The target is MED152_00225, a protein of the UPF0301 family, and the binder is a miniprotein of 71 residues.

Target sequence: MSHLEPLKGRLLIAEPSILNDSSFNRAIILITEYTENNSVGFILNRPLDYVLKDLIPDIDSNFTVYQGGPVEQDNLYFVHKVPELIPDSIAISDGIFWGGNFDSLKQLLNSGELSSTDIRFFLGYSGWGKNQLKDEININSWFISENNIQNIFSENEDTFWRKKLLEKGGDYKLWANAPNDVSLN

Starting binder sequence: MSKKYIRITIVAFRIDENYRAKLIRSDAAPDVIKILLYDADGNRLLEGEAPADYDSVADAIEELIRLARAR

Modelled complex:
Amino acid sequence: MSHLEPLKGRLLIAEPSILNDSSFNRAIILITEYTENNSVGFILNRPLDYVLKDLIPDIDSNFTVYQGGPVEQDNLYFVHKVPELIPDSIAISDGIFWGGNFDSLKQLLNSGELSSTDIRFFLGYSGWGKNQLKDEININSWFISENNIQNIFSENEDTFWRKKLLEKGGDYKLWANAPNDVSLN
Amino acid sequence: MSKKYIRITIVAFRIDENYRAKLIRSDAAPDVIKILLYDADGNRLLEGEAPADYDSVADAIEELIRLARAR
């Protein structure tokens, strides 16, 4: 059976085999860079106990901040679907961008023009070195899923991983029905 | 190359046996420190802001503790 290649804009889904990995168990990662020498992504389903106004005092917004990964956790990143409103954004794939003009972003946040379905904020990112992600896929640490761009920021963090396993089907349905607080090897 | 992130510095520390705090500074607003006050168990109690200097932050922390004790 053929499987998807890891490409920018696709999702990495943590295999059940890594459920005891405290950093990445049940993680869903948006791939934002995939090259021969490195890969980069943001964990979509790991909320932190911060809202945006906790981090940036002149922003009146309660957007949840997420843990994007363990690398450079003192950097706040943002991924969004509104390049027409945020100039200088960098394309990830059709419809998904990251970064851009912060003054424009701040104005949009304070005006209430953005919803949590348009944009997500991350402290840190997930990174892989040369061949590391390819090797991890080859040993079944991850499988690849297409990304439903319309719903990328709308998924419930507590059920997103289970939903992806159910979509995968087959033996994955067993793991999707396991209790959330049980770690299995 | 365009700006791709905002630098956020978070410093966590124990004030005493009853209270802990986080101080948060953003490169987007470097003259202001956000202060988050917690109890010993890690529950968020109160939050505040202060100008980014030692005396202002110290005064704000003491005021937040005073307010927390009054609740």

The site on the target centers on Asp74 and the strand from Asn75 to Phe78. Around them lie nonpolar residues, including Leu55, Ile56, Pro57, Ile90, Trp98, Phe102 and Leu123, and a more polar stretch with Asp49, Tyr50, Lys53 and Asp54.

All structures and outcomes here are computed predictions, and none has been measured. Each trial makes substitutions in the binder and compares the variant with the baseline, the best design up to that point.

## Trial 1: Ile6Leu and Val32Trp

Binder Ile6, in the first strand, pairs backbones with target Leu76 and rests against Leu76 and Phe102. Binder Val32, in the third strand, touches target Pro57. How does the Ile6Leu, Val32Trp variant compare with the baseline in predicted affinity?

It falls short. Leu6 keeps the old contacts and adds target Ile56, but Trp32 finds no steady partner, and binder Ser26 and Lys34 lose contacts too. Tryptophan may be too bulky here, though either substitution could be responsible.

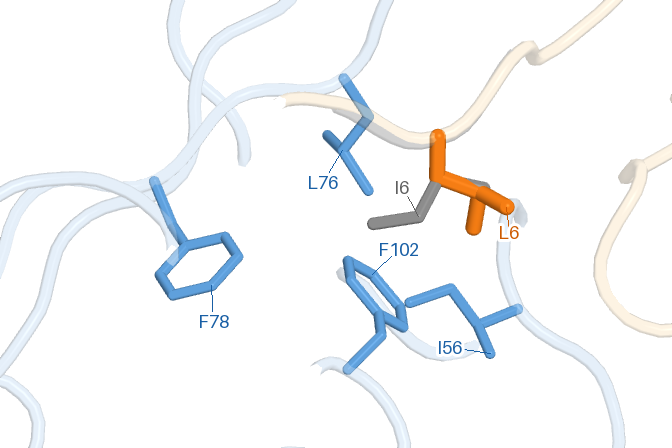
Ile6Leu is shown near target Ile56, Leu76, Phe78 and Phe102, with the old side chain gray, the new one orange and target residues blue. Throughout, dashed lines are the polar contacts of just the one model drawn; a bond that most other predictions lack is treated as absent in the text.

## Trial 2: Arg7Leu and Ala29Gly

Binder Arg7 forms a salt bridge with target Asp74, and binder Ala29, in a loop, touches target Pro57. With Arg7Leu and Ala29Gly, is the predicted binding stronger or weaker?

Much weaker, and the variant cannot be placed reliably on the target. Leucine cannot pair with an acid, and glycine may loosen the loop, so both are plausible causes.

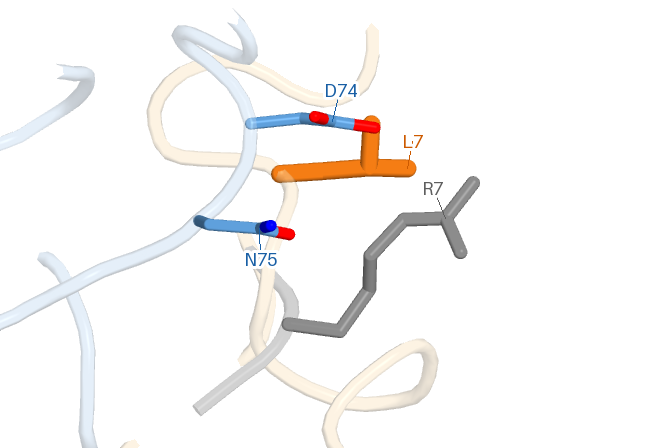
Arg7Leu is shown near target Asp74 and Asn75, with the variant laid onto the earlier design's pose.

## Trial 3: Ile10Thr and Leu36Phe

Binder Ile10 and Leu36 both lean on target Tyr50, and Leu36 also meets target Asp54. After Ile10Thr and Leu36Phe, is the binder predicted to attach better?

No, less well. Phe36 keeps both partners, but Thr10 loses Tyr50, and neighboring contacts shuffle. The smaller, more polar threonine probably covers the ring poorly, though the phenylalanine may share the blame.

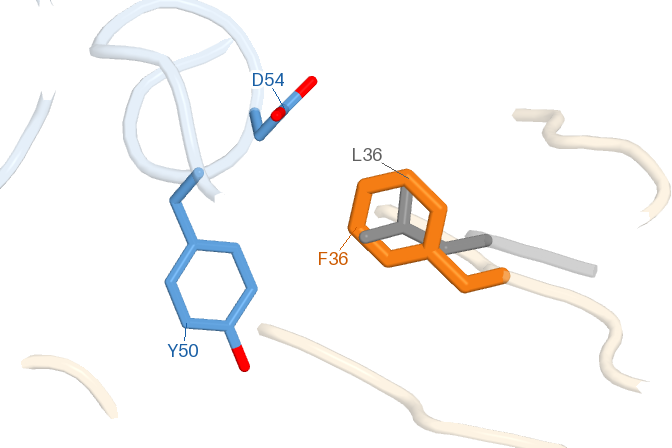
Leu36Phe is shown beside target Tyr50 and Asp54.

## Trial 4: Tyr5Phe, Asp16Ser and Lys34Thr

Binder Tyr5 lies against target Asn75 and Tyr77, while binder Asp16 has no steady partner. Binder Lys34 hydrogen-bonds to the backbone of target Lys53 and touches Asp54 and Pro57. Where do Tyr5Phe, Asp16Ser and Lys34Thr leave the predicted affinity?

Close to the baseline, which stays. Phe5 keeps the same neighbors, suggesting that the hydroxyl is dispensable. Ser16 makes no steady contact, and Thr34 bonds to the backbone of target Asp54 instead, perhaps an even trade.

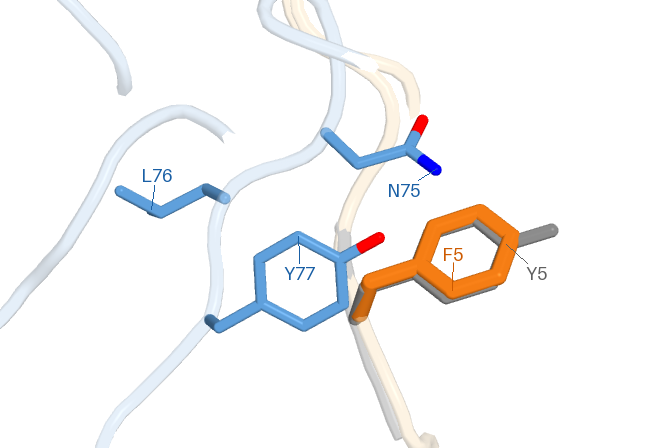
Tyr5Phe is shown with target Asn75, Leu76 and Tyr77.

## Trial 5: Lys4Arg, Arg7Lys and Arg44Ile

Binder Lys4 lies on target Ile90 and Trp98, and binder Arg7 pairs with target Asp74. Binder Arg44, in a loop, forms a salt bridge with target Asp54 and a hydrogen bond to the Asp49 backbone. Do Lys4Arg, Arg7Lys and Arg44Ile make a stronger or a weaker predicted binder?

A weaker one. Arg4 and Lys7 retain their contacts, and Lys7 adds a hydrogen bond to target Asn75. Ile44 loses both polar links, the likeliest cost.

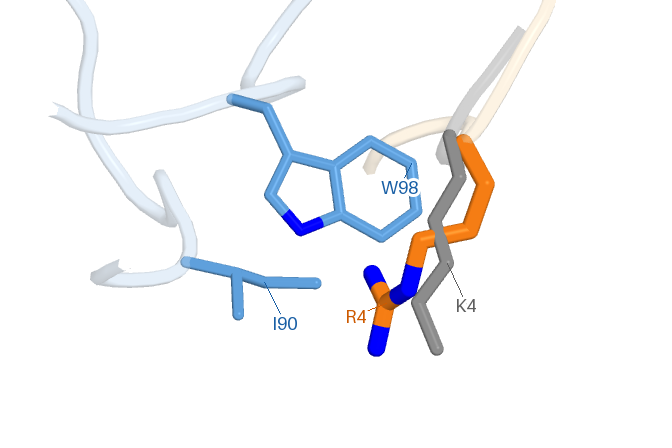
Lys4Arg is shown against target Ile90 and Trp98.

## Trial 6: Ala28Leu and Leu36Ala

Binder Ala28, in a loop, touches target Phe102, and binder Leu36 covers target Tyr50 and Asp54. Should we expect better attachment after Ala28Leu and Leu36Ala?

No, the predicted attachment is poorer. Leu28 only grazes Phe102 despite its size, and Ala36 loses its partners. Leucine may fit the loop badly, while alanine is probably too short to reach Tyr50.

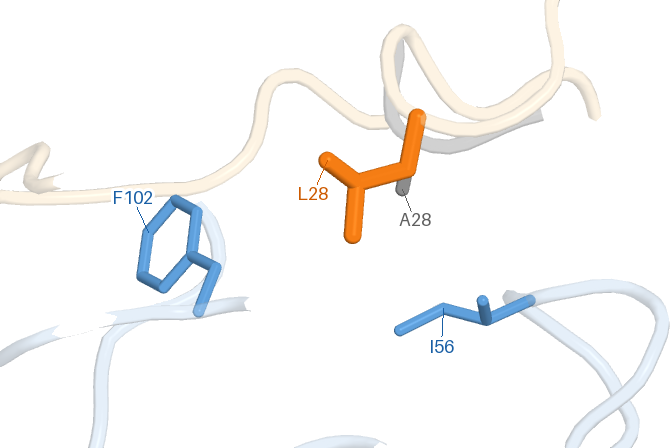
Ala28Leu is shown near target Ile56 and Phe102.

## Trial 7: Ser2Tyr, Lys3Glu and Val32Asp

Binder Ser2 and Lys3 brush target Asp88 and Gly100, respectively, and binder Val32 sits on target Pro57. How does the modelled affinity with Ser2Tyr, Lys3Glu and Val32Asp compare with the baseline?

It is lower. Tyr2 only skims target Tyr77 and Trp98, Glu3 has no steady partner, and Asp32 hardly reaches Pro57. A carboxylate is a poor match for a proline ring, which may explain part of the loss.

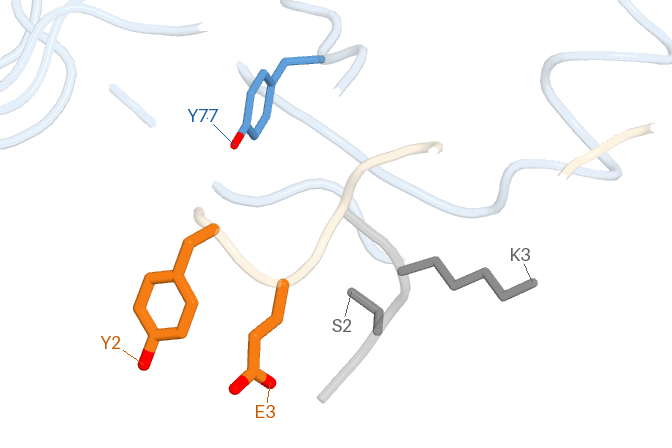
Ser2Tyr and Lys3Glu are shown with target Tyr77, the old binder laid onto the new pose.

## Trial 8: Lys3Gln, Ile6Phe and Leu36Pro

Binder Lys3 grazes target Gly100, binder Ile6 nestles against target Leu76 and Phe102, and binder Leu36 meets target Tyr50 and Asp54. Is the Lys3Gln, Ile6Phe, Leu36Pro variant predicted to be stronger or weaker?

Far weaker, with no dependable model of the complex. Proline lacks a backbone NH and may disrupt the binder's third strand, while Phe6 could crowd the pairing with the target.

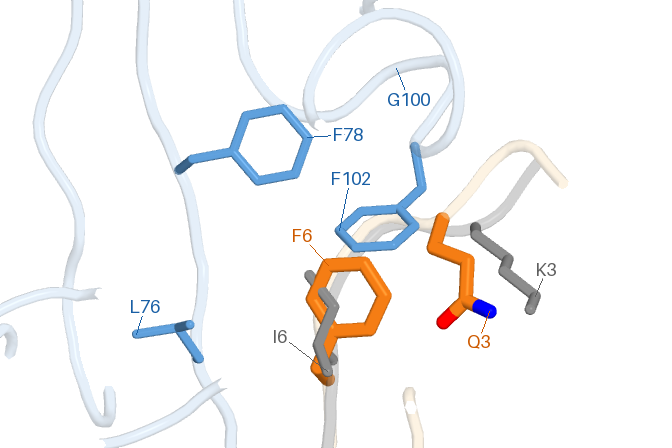
Ile6Phe and Lys3Gln are shown with target Leu76, Phe78, Gly100 and Phe102.

## Trial 9: Ile8Asp, Ile10Met and Ile24Lys

Binder Ile8 fits against target Leu55, Leu76 and Leu123 and pairs backbones with Asp74. Binder Ile10 touches target Tyr50, and binder Ile24 touches target Leu55. Do Ile8Asp, Ile10Met and Ile24Lys improve the predicted attachment?

No, it is far worse, and the binder's position becomes uncertain. Aspartate and lysine bring charges to a leucine-rich surface, where shedding their water is probably costly.

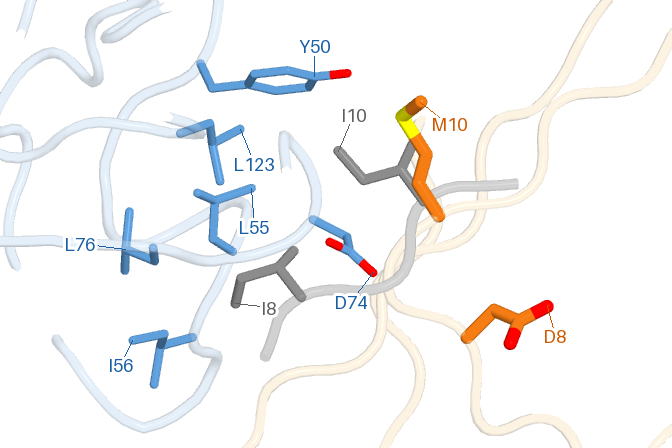
Ile8Asp and Ile10Met are shown with target Tyr50, Leu55, Ile56, Asp74, Leu76 and Leu123, the variant laid onto the earlier design's pose.

## Trial 10: Lys4Phe, Ile15Val and Lys34Thr

Binder Lys4 stretches over target Ile90 and Trp98, binder Ile15 has no steady partner, and binder Lys34 meets target Lys53, Asp54 and Pro57. How do Lys4Phe, Ile15Val and Lys34Thr fare in predicted affinity?

They outperform the baseline, and all three are carried forward. Phe4 keeps Ile90 and Trp98 and also reaches target Asp88, Gly99 and Gly100. Val15 makes no steady contact, and Thr34 again bonds to the Asp54 backbone. Since Lys34Thr was part of an unchanged outcome in trial 4, the ring's broader coverage is the likeliest explanation, though it is not tested alone.

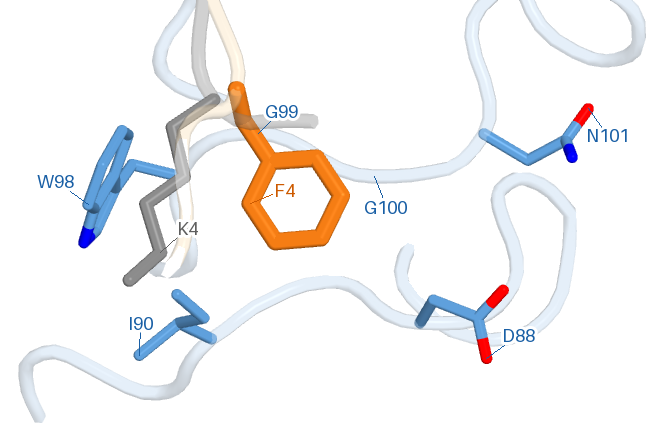
Lys4Phe is shown with target Asp88, Ile90, Trp98, Gly99, Gly100 and Asn101.

## Trial 11: Phe4Val and Ile10Met

Binder Phe4 now covers the patch around target Trp98, and binder Ile10 still touches target Tyr50. Do Phe4Val and Ile10Met strengthen or weaken the predicted binding?

They weaken it. Met10 still meets Tyr50, but Val4 retains only target Trp98 and Gly99. This suggests that being nonpolar is not enough at position 4, and that the ring's breadth matters.

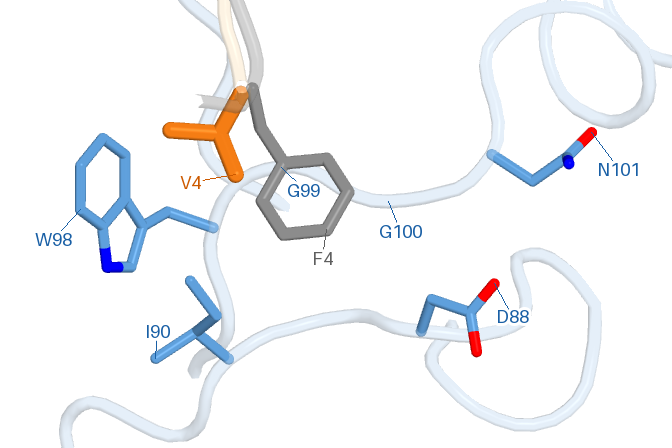
Phe4Val is shown with target Asp88, Ile90, Trp98, Gly99, Gly100 and Asn101.

## Trial 12: Tyr38Phe and Arg44Glu

Binder Tyr38 lightly contacts target Asp49 and Tyr50, while binder Arg44 links to target Asp49 and Asp54. After Tyr38Phe and Arg44Glu, is the binder expected to hold on better?

No, it is predicted to hold far less well. Neither new residue has a steady partner, and binder Glu47 now sits near target Asp54. Trading a salt bridge for negative charge beside an acidic patch probably causes repulsion, consistent with the loss in trial 5.

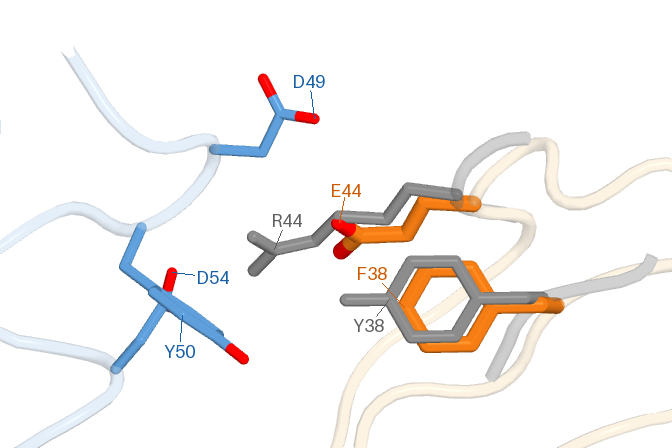
Arg44Glu and Tyr38Phe are shown near target Asp49, Tyr50 and Asp54.

## Trial 13: Lys3Tyr, Tyr5Phe and Ala28Val

In this baseline, binder Lys3 has no steady partner. Binder Tyr5 touches target Asn75 and Tyr77, and binder Ala28 touches target Phe102. How does the Lys3Tyr, Tyr5Phe, Ala28Val variant compare in computed affinity?

It surpasses the baseline and replaces it. Tyr3 pairs backbones with target Gly100 and leans on Phe102, Val28 meets both Ile56 and Phe102, and Phe5 keeps its neighbors. Fuller coverage of Phe102 probably helps, and compact valine may fit where leucine did not, but the credit cannot be divided.

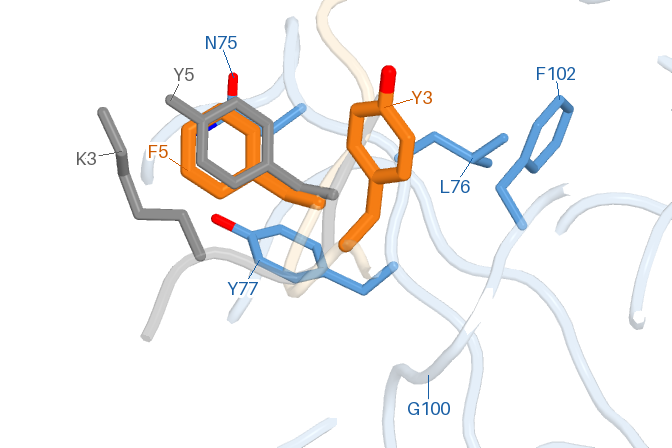
Tyr5Phe and Lys3Tyr are shown with target Asn75, Leu76, Tyr77, Gly100 and Phe102.

## Trial 14: Lys22Phe and Ile24Phe

In the binder's second strand, Lys22 lies along target Tyr50 and hydrogen-bonds to it, and Ile24 touches target Tyr50, Asp54 and Leu55. Do Lys22Phe and Ile24Phe give a stronger or a weaker modelled binder?

A weaker one. Phe24 keeps its partners, but Phe22 loses the hydrogen bond and only skims Tyr50, which binder Ile10 also releases. The lost bond or crowding by the rings could account for this.

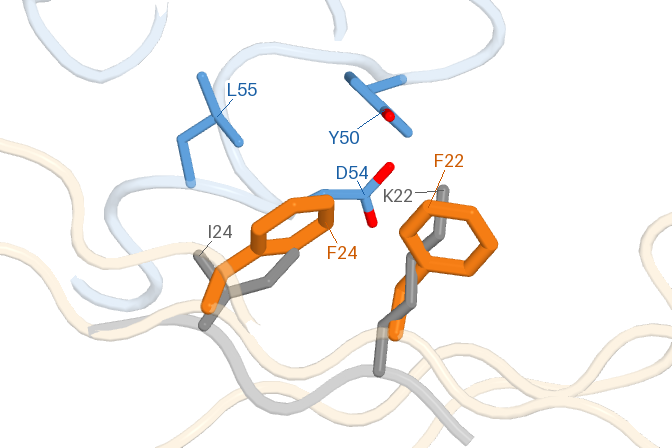
Ile24Phe and Lys22Phe are shown beside target Tyr50, Asp54 and Leu55.

## Trial 15: Met1Gln and Glu49Thr

Binder Met1 pairs backbones with target Phe102. Binder Glu49, in the fourth strand, forms a salt bridge with target Lys53 and touches Pro57. With Met1Gln and Glu49Thr, is attachment predicted to improve?

Yes, and both join the baseline. Gln1 keeps the backbone bond, while Thr49 gives up the salt bridge and only grazes Pro57. The contacts do not explain the gain.

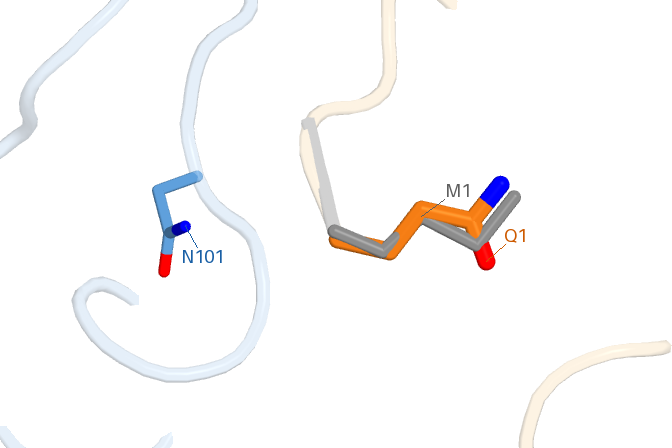
Met1Gln is shown near target Asn101.

## Trial 16: Asp16Ser and Asn18Arg

Neither binder Asp16, in the first strand, nor binder Asn18, in a loop, steadily touches the target. What do Asp16Ser and Asn18Arg do to the predicted affinity?

It closely matches the baseline, which is kept. Neither new side chain finds a partner, so these positions probably lie too far from the site to matter much.

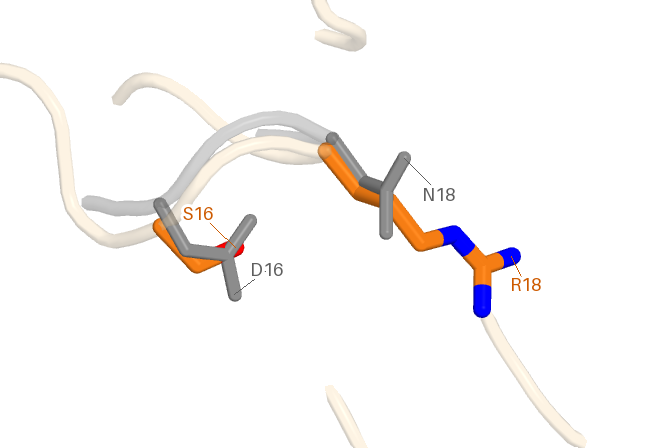
Asp16Ser and Asn18Arg are shown, with no target residue close enough to be drawn.

## What this target wants

The best design comes from trial 15 and carries Met1Gln, Lys3Tyr, Lys4Phe, Tyr5Phe, Ile15Val, Ala28Val, Lys34Thr and Glu49Thr. It is predicted to bind far better than the start, with a confidently modelled interface.

Final binder sequence: QSYFFIRITIVAFRVDENYRAKLIRSDVAPDVITILLYDADGNRLLEGTAPADYDSVADAIEELIRLARAR

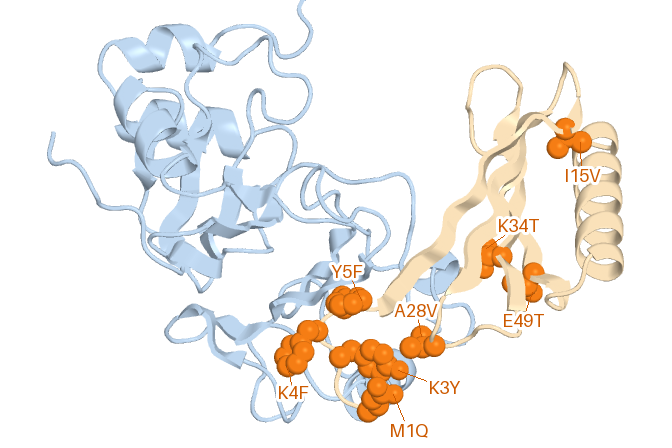
The final complex is shown with the target pale blue, the binder pale orange and side chains that differ from the start as orange spheres.

The predictions favor a binder strand that pairs with target Asp74 and Leu76, with Ile6 and Ile8 facing target Phe102 and the leucine cluster. They favor aromatic rings at binder positions 3, 4 and 5, against target Phe102, Trp98 and Tyr77, respectively. Compact valines suit binder positions 28 and 32, beside target Phe102 and Pro57. Target Tyr50 is best served by binder Ile10, Ile24 and Leu36, with a hydrogen bond from Lys22. Positive charges belong at binder positions 7 and 44, near target Asp74 and Asp54.

Because the substitutions come in groups, each preference is an inference. The predictions argue against charges on the leucine cluster, an acid at binder position 44, proline in the third strand, a small side chain at position 4, and extra bulk at position 32 or around target Tyr50.